# Designing a nanobody against a RelE/ParE family toxin

The target is a type II toxin-antitoxin system RelE/ParE family toxin from Flavobacteriaceae.

Target sequence: MVRTIRWTSRADRIFTEILEFYYRSTKSKSYSRKLNREIDEVLELIKIYPFLGMPSDVAYTRVFVSGHFKIFYEVKPDEIVVQLVWDTRQDPEKFPLT

Starting nanobody, numbered sequentially along the chain: QVQLVESGGGLVQPGGSLRLSCAASGFTLNDNTMYWVRQAPGKGPEWLSHMTSEDIVIKYTDSVKGRFTISRDNAKNTLYLQMNSLKPDDTAVYYCVARLYENPGVDYWGQGTQVTVSS

A model of the two together, with the target as the first chain:
Amino acid sequence: MVRTIRWTSRADRIFTEILEFYYRSTKSKSYSRKLNREIDEVLELIKIYPFLGMPSDVAYTRVFVSGHFKIFYEVKPDEIVVQLVWDTRQDPEKFPLT
Amino acid sequence: QVQLVESGGGLVQPGGSLRLSCAASGFTLNDNTMYWVRQAPGKGPEWLSHMTSEDIVIKYTDSVKGRFTISRDNAKNTLYLQMNSLKPDDTAVYYCVARLYENPGVDYWGQGTQVTVSS
Repeated sequence: MVRTIRWTSRADRIFTEILEFYYRSTKSKSYSRKLNREIDEVLELIKIYPFLGMPSDVAYTRVFVSGHFKIFYEVKPDEIVVQLVWDTRQDPEKFPLT
Repeated sequence: QVQLVESGGGLVQPGGSLRLSCAASGFTLNDNTMYWVRQAPGKGPEWLSHMTSEDIVIKYTDSVKGRFTISRDNAKNTLYLQMNSLKPDDTAVYYCVARLYENPGVDYWGQGTQVTVSS
């Protein structure tokens, strides 16, 4: 009963923008690679423990906090759907989930 | 004038291999995020793989992981998709898609190349 990870198009684009932003602002690949690895490791853990994150204010969506990032995800019978990786240091008015 | 031109599609038997190419002009491939996307008849687009600037992060959807490899040749400004262990379910039109740092929110699509996996 191992679930697969699926990213929504929006979650993928926002996370990729985060990776690109940190590369361009720091001029170093290492932070973006570390961040990607950390997020991947958490998602593998969520595959094993789907309810590890807390219920959130967003319908059907749980949240797991990893450092300065919040991972918003939905648990389905055969998959974990990543809805957003949110950088908590960003402007809260730009938060895209409703 | 951003242009993306895919090539390398064709008819191949199950278990075979193909390498798709995407020649880019009007921007530098290595400075931007590149995607491979496929669309099978009667289905929505499936986003298969992407590569961020400078190859910092490379990702694959589970359906192709271990069988397909995204890469680029910066001297030729060309993106590749090496497809191994092809299955009939891989039959689709394959597109490369670019998201440019300088024009966020806009996706640039090639015209696509047909891949048909059939005995």

All structures here are computed, and every gain, loss or lack of change in binding is a prediction rather than a measurement.

## 1. S53A

The S53A mutation in CDR2 comes out behind in the prediction, relative to the starting nanobody, which serves as the reference. The nanobody's Ser53 hydrogen-bonds to the target's Glu20 through both backbone and side chain. With alanine, no reliable complex is modelled, perhaps because the hydroxyl is needed to hold the loop against that carboxylate.

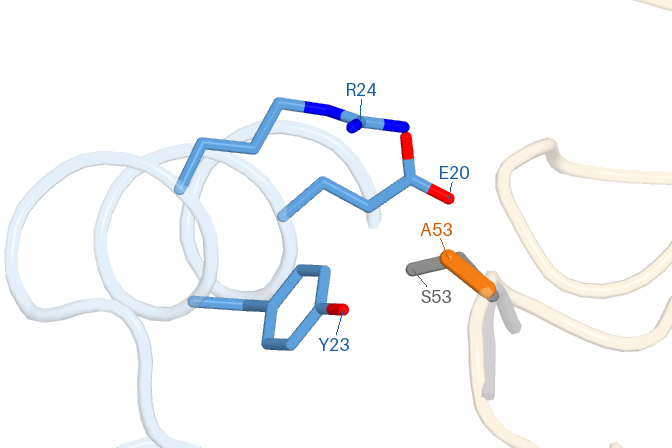
S53A is shown with the old side chain in gray, the new one in orange, and target residues Glu20, Tyr23 and Arg24 in blue. Each close-up shows one of several predicted models, with close polar atoms joined by dashes; a bond that most other predictions lack is treated as absent in the text.

## 2. Y101W

With Y101W in CDR3, the candidate is level with the reference. The nanobody's Tyr101 rests against the target's Arg24, and the larger tryptophan reaches Glu20 and Phe21 as well. The extra contact brings no predicted benefit, so tyrosine stays.

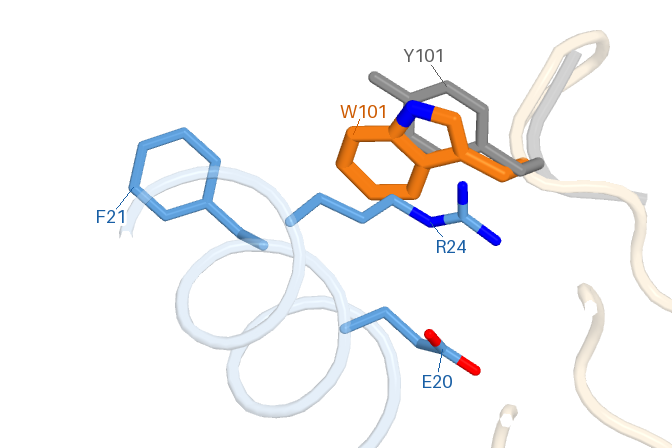
Y101W is drawn beside the target's Glu20, Phe21 and Arg24.

## 3. E54Y

E54Y, in CDR2, leaves the prediction essentially unchanged. The nanobody's Glu54 lies against the target's Tyr23 and Lys29, forming a salt bridge and a backbone hydrogen bond with the lysine. Tyrosine gives up the salt bridge but keeps the backbone bond and the Tyr23 contact, while neighbouring contacts rearrange. The charge appears dispensable, but the mutation is not adopted.

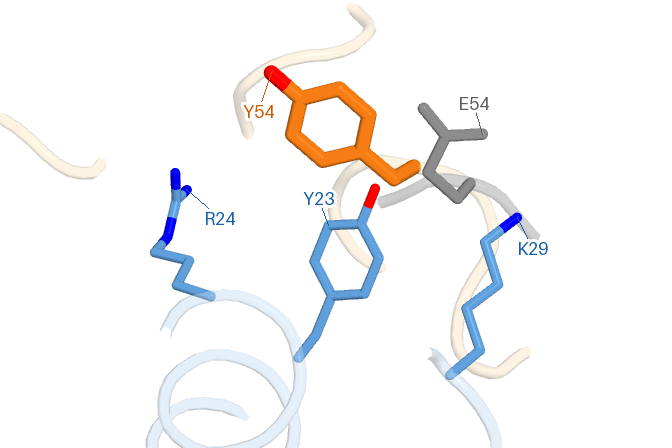
E54Y appears with the target's Tyr23, Arg24 and Lys29.

## 4. D31E

The CDR1 mutation D31E comes out about even with the reference and is set aside. Aspartate and glutamate both make a backbone hydrogen bond to the target's Arg24, and the longer side chain finds no additional partner.

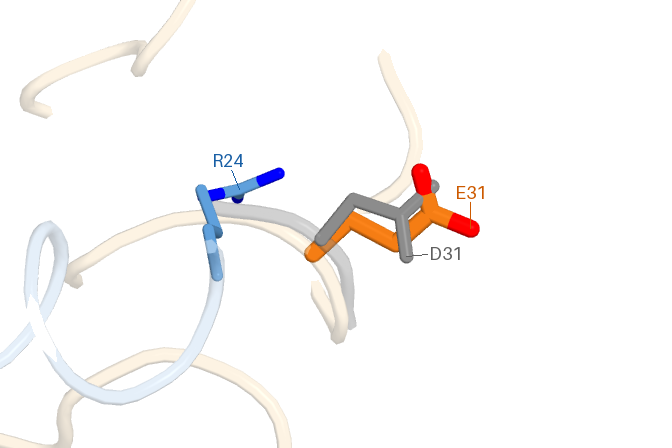
D31E is shown near the target's Arg24.

## 5. R99W and Y101D

Together, the CDR3 mutations R99W and Y101D put the candidate behind. In the reference, the nanobody's Arg99 forms a salt bridge with the target's Glu17, despite lying near the positive Arg13, and Tyr101 contacts the target's Arg24. The candidate has no dependable modelled pose. Losing the salt bridge is a plausible cause, but the two mutations cannot be separated.

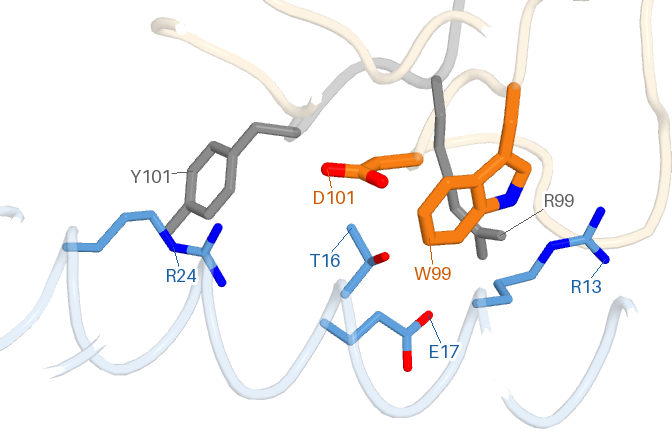
R99W and Y101D are drawn with the target's Arg13, Thr16, Glu17 and Arg24.

## 6. Y35H and S53D

A candidate combining Y35H in CDR1 with S53D in CDR2 comes out far behind. The original Tyr35 and Ser53 hydrogen-bond to the target's Asp12 and Glu20, respectively, and without them the nanobody cannot be placed with confidence. Histidine may be too short to reach Asp12, and aspartate may repel Glu20; either or both could be responsible.

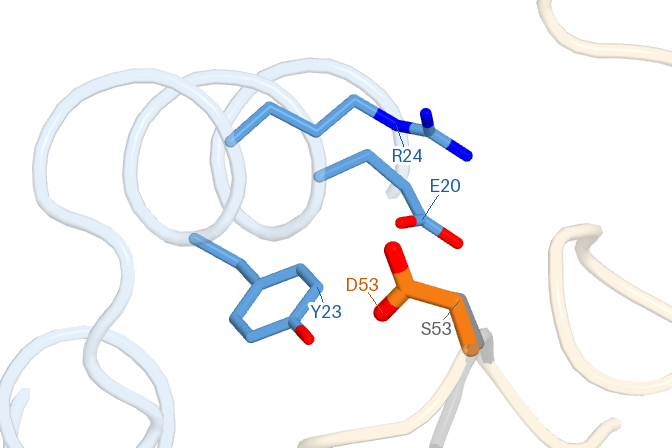
S53D is shown with the target's Glu20, Tyr23 and Arg24, the candidate being overlaid on the reference pose.

## 7. P104W

P104W in CDR3 comes out ahead in the prediction and becomes the reference. Proline makes no persistent contact, whereas tryptophan lies across the target's Arg13, Thr16, Glu17 and Glu20 and hydrogen-bonds to the Arg13 backbone. The nanobody's Tyr101 also gains contact with Glu20.

These target residues occupy successive turns of one helix face. The indole probably suits them because it can cover the nonpolar parts of their side chains while offering an NH to a nearby oxygen.

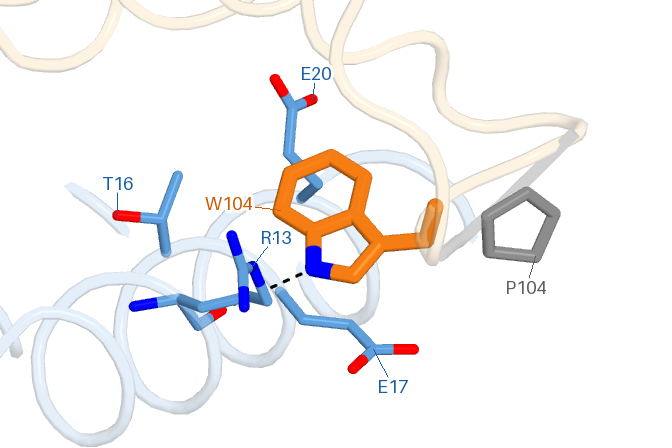
P104W appears alongside the target's Arg13, Thr16, Glu17 and Glu20.

## 8. D107T

The prediction places D107T, in CDR3, far behind the new reference. The nanobody's Asp107 forms a salt bridge with the target's Arg13, which neutral threonine cannot reproduce, and no convincing complex emerges. The acid may matter especially because the nanobody's own Arg99 sits close to that same arginine.

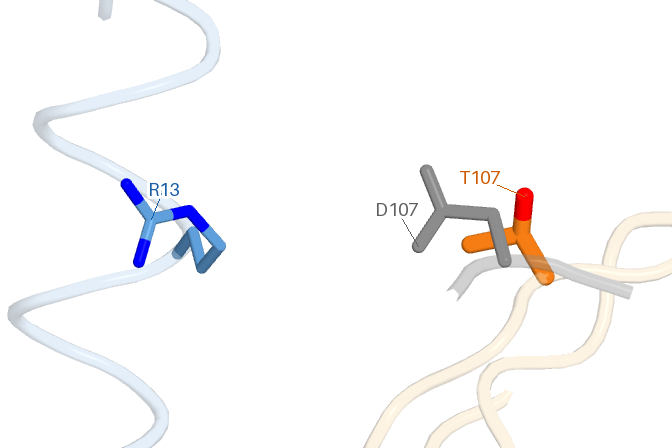
D107T is drawn next to the target's Arg13.

## 9. T33I

T33I in CDR1 leaves the candidate far behind. The nanobody's Thr33 touches the target's Thr16 and hydrogen-bonds to Glu20; with isoleucine, the binding pose is uncertain. A larger, wholly nonpolar side chain may fit poorly beside these polar residues, although the effects of added bulk and a missing hydroxyl cannot be distinguished.

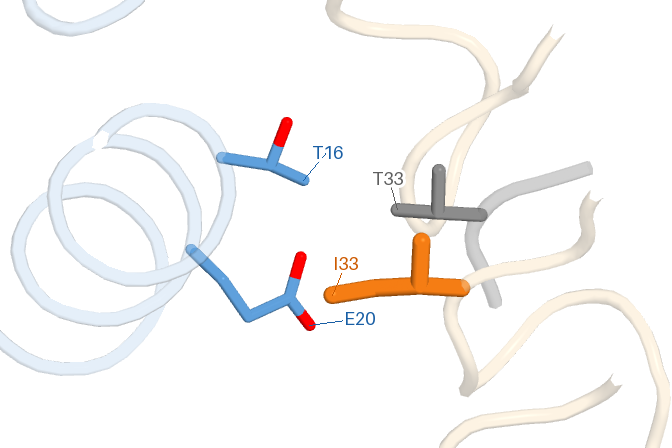
T33I is shown with the target's Thr16 and Glu20.

## 10. S53E

Returning to CDR2, S53E comes out behind. Glutamate keeps the backbone bond to the target's Glu20 and gains a salt bridge with Arg24, but it replaces serine's side-chain hydrogen bond with a negative charge close to Glu20. Among other rearrangements, the nanobody's Asp31 loses its bond to Arg24. Alanine, aspartate and glutamate all lack serine's hydroxyl, suggesting that Glu20 favors a small hydrogen-bond donor here.

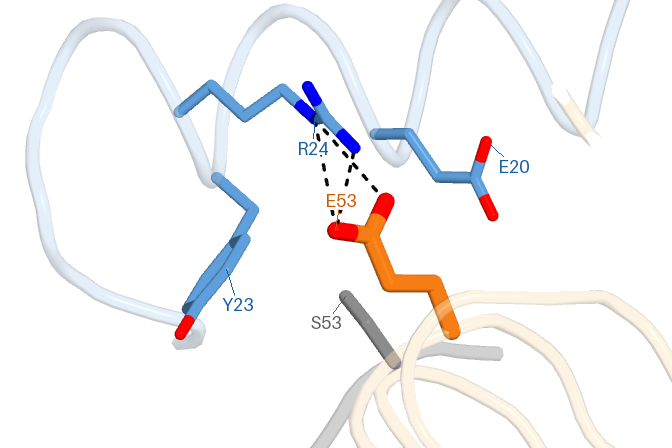
S53E appears with the target's Glu20, Tyr23 and Arg24.

## 11. K59Y

The candidate carrying K59Y in CDR2 falls behind the reference. The nanobody's Lys59 hydrogen-bonds to the target's Asn36 and pairs with Asp40, while tyrosine instead leans on Asp12 and the nanobody settles in a different position. CDR1 gains bonds to the target's Tyr23 and Lys29, but the nanobody's Tyr35 loses its bond to Asp12, and Glu54 and Ile56 leave Tyr23. Lysine thus seems to help fix the orientation.

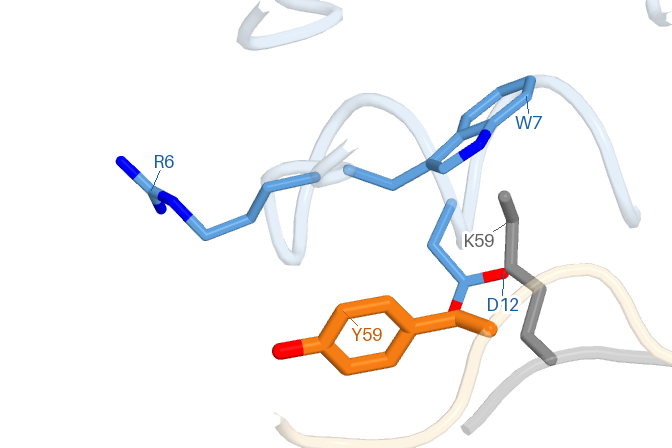
K59Y is drawn with the target's Arg6, Trp7 and Asp12, the reference nanobody being overlaid on the new pose.

## 12. R99G

R99G, in CDR3, also comes out behind. In the current reference, the nanobody's Arg99 forms a salt bridge with the target's Asp12 and lies against Arg13. Glycine makes no lasting contact, and the nanobody also loses the bond from Tyr35 to Asp12 and the hold of Trp104 on Arg13. Arginine's support for this cluster apparently outweighs any repulsion from Arg13.

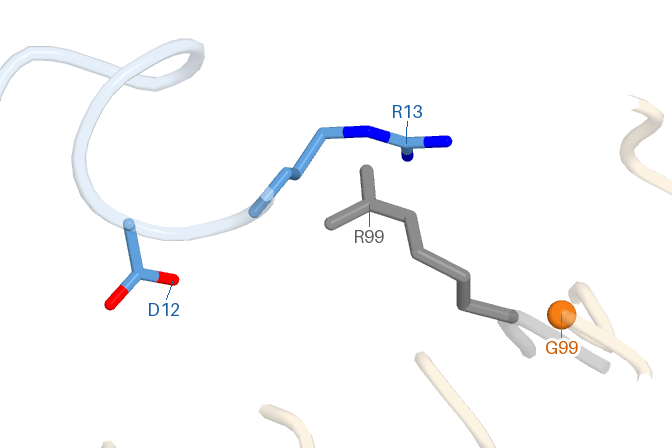
R99G is shown beside the target's Asp12 and Arg13.

## 13. D31E

Tried again in CDR1, now alongside Trp104, D31E comes out ahead and joins the reference. Either residue makes the same backbone hydrogen bond to the target's Arg24, so the contacts do not explain the gain. Since the mutation was neutral earlier, its predicted benefit may depend on the surrounding sequence.

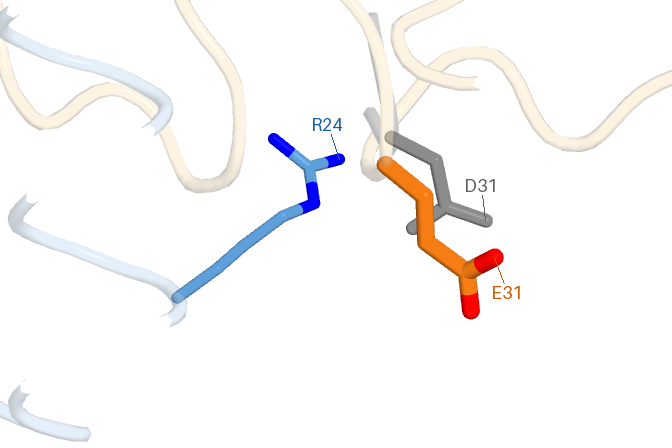
D31E is shown near the target's Arg24.

## 14. H50K and Y101M

Pairing H50K in CDR2 with Y101M in CDR3 brings the candidate out far ahead, and both mutations are carried forward. The nanobody's His50 hydrogen-bonds to the target's Thr16; lysine retains that bond and adds a salt bridge with Asp12. Tyr101 lies against the target's Glu20, Phe21 and Arg24, whereas methionine only grazes Glu20.

The nanobody's Glu54 and Asp55 gain backbone bonds to the target's Lys29 and Arg33, respectively, and its Ile56 reaches Glu20. Meanwhile, its Glu31 loses the bond to Arg24 and its Thr33 disengages from Thr16 and Glu20, so those contacts are not indispensable. The new salt bridge is an attractive explanation for the gain, but neither mutation is tested alone.

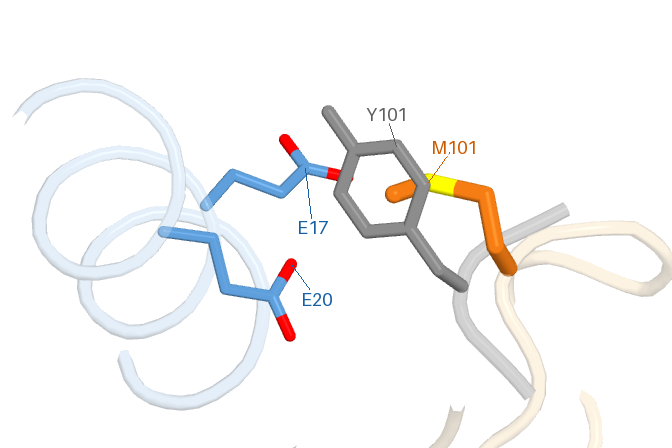
Y101M appears with the target's Glu17 and Glu20, the previous nanobody being overlaid on the new pose.

## 15. E54W

E54W in CDR2 comes out neither ahead nor behind, and glutamate is retained. Tryptophan loses the hydrogen bond to the target's Tyr23 but still lies against that residue and keeps the backbone bond to Lys29. As with tyrosine, these preserved contacts appear sufficient.

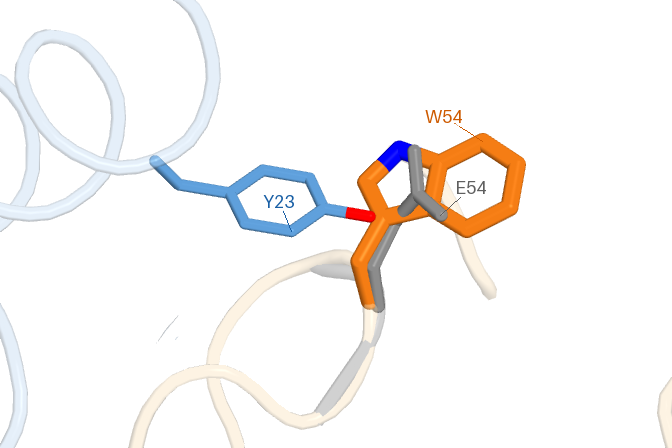
E54W is drawn against the target's Tyr23.

## 16. D55E and K59H

Two CDR2 mutations, D55E and K59H, together come out far behind. Glutamate preserves aspartate's backbone bond to the target's Arg33. Histidine, shorter than lysine and mostly uncharged, merely brushes the target's Asp40, losing both that salt bridge and the bond to Asn36. CDR3 also loses contacts with the target's Ser9, Arg13 and Glu17. The earlier K59Y result points toward the missing lysine, though D55E may contribute.

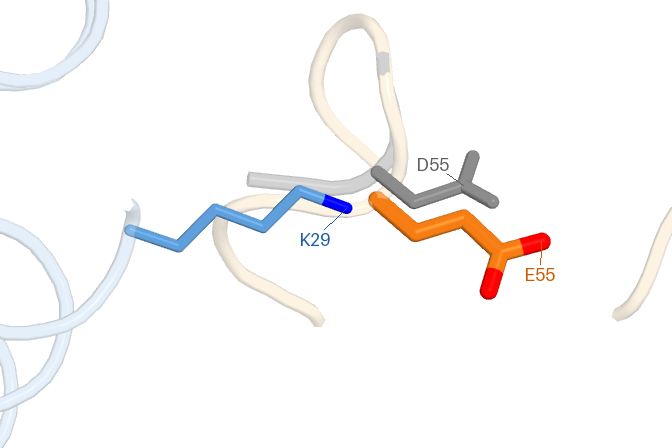
D55E is shown with the target's Lys29.

## 17. I56F

With I56F in CDR2, the prediction drops far behind the reference. Isoleucine sits against the target's Glu20 and Tyr23 and makes a backbone bond to Arg33. Phenylalanine keeps these contacts and also presses against Leu19, Lys29, Ser32 and Arg33, while some CDR1 contacts return.

However, the nanobody's Asp55 loses its bond to the target's Arg33, its Val57 leaves Leu19, and its Arg99 leaves Ser9. The ring may be too bulky for this space between target helices, gaining contacts by displacing its neighbours.

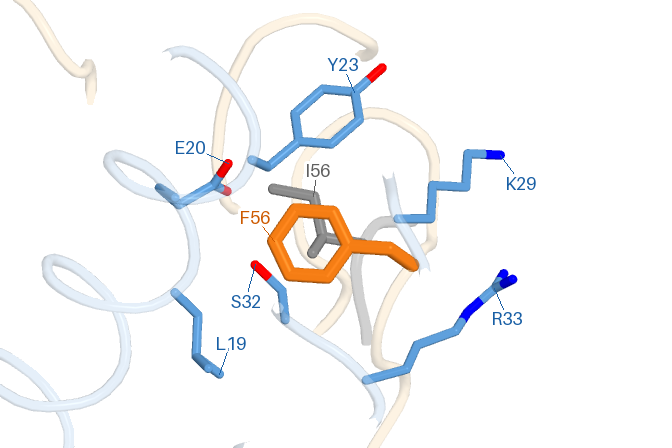
I56F appears among the target's Leu19, Glu20, Tyr23, Lys29, Ser32 and Arg33.

## What the predictions favor

The best design is candidate 14, which carries D31E, H50K, Y101M and P104W. It comes out far ahead of the starting nanobody, with a confidently predicted interface.

Final sequence: QVQLVESGGGLVQPGGSLRLSCAASGFTLNENTMYWVRQAPGKGPEWLSKMTSEDIVIKYTDSVKGRFTISRDNAKNTLYLQMNSLKPDDTAVYYCVARLMENWGVDYWGQGTQVTVSS

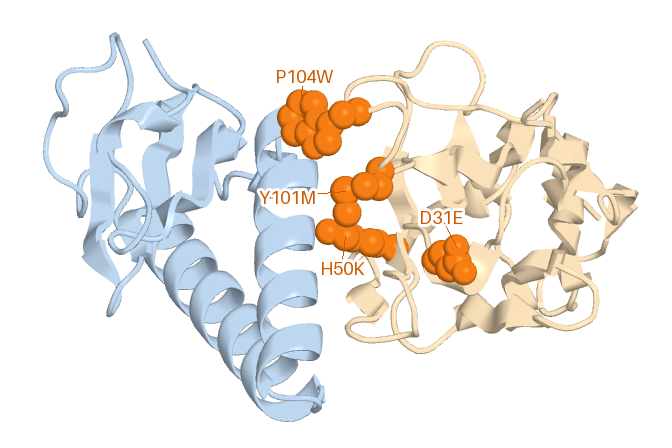
The final complex shows the target in pale blue and the nanobody in pale orange, with side chains that differ from the start as orange spheres.

CDR2 and CDR3 carry most of the modelled interface, over a helical surface rich in charges. Around the target's Asp12, the predictions favor hydrogen-bond donors and positive side chains, supplied by the nanobody's Tyr35, Lys50 and Arg99. The target's Arg13 is met by an acid at nanobody position 107, a broad indole at 104 that also bonds to Glu17, and the backbone of Val106.

In CDR2, the predictions favor a small hydroxyl at position 53 for the target's Glu20, and a long, positive side chain at 59 for Asn36 and Asp40. Between them, the nanobody's moderately sized Ile56 and Val57 cover the target's Leu19, Tyr23 and Arg33, while the backbone of positions 54 to 56 bonds to Lys29 and Arg33. Position 54 tolerates aromatic replacements, and position 101 needs little contact.

The changes to avoid are those that remove the charges at nanobody positions 59, 99 or 107, replace Ser53 with alanine or an acid, or introduce isoleucine at 33 or phenylalanine at 56. Added bulk is favored where it reaches the target from an unused position, as at 104, but a larger contact area alone does not improve predicted binding.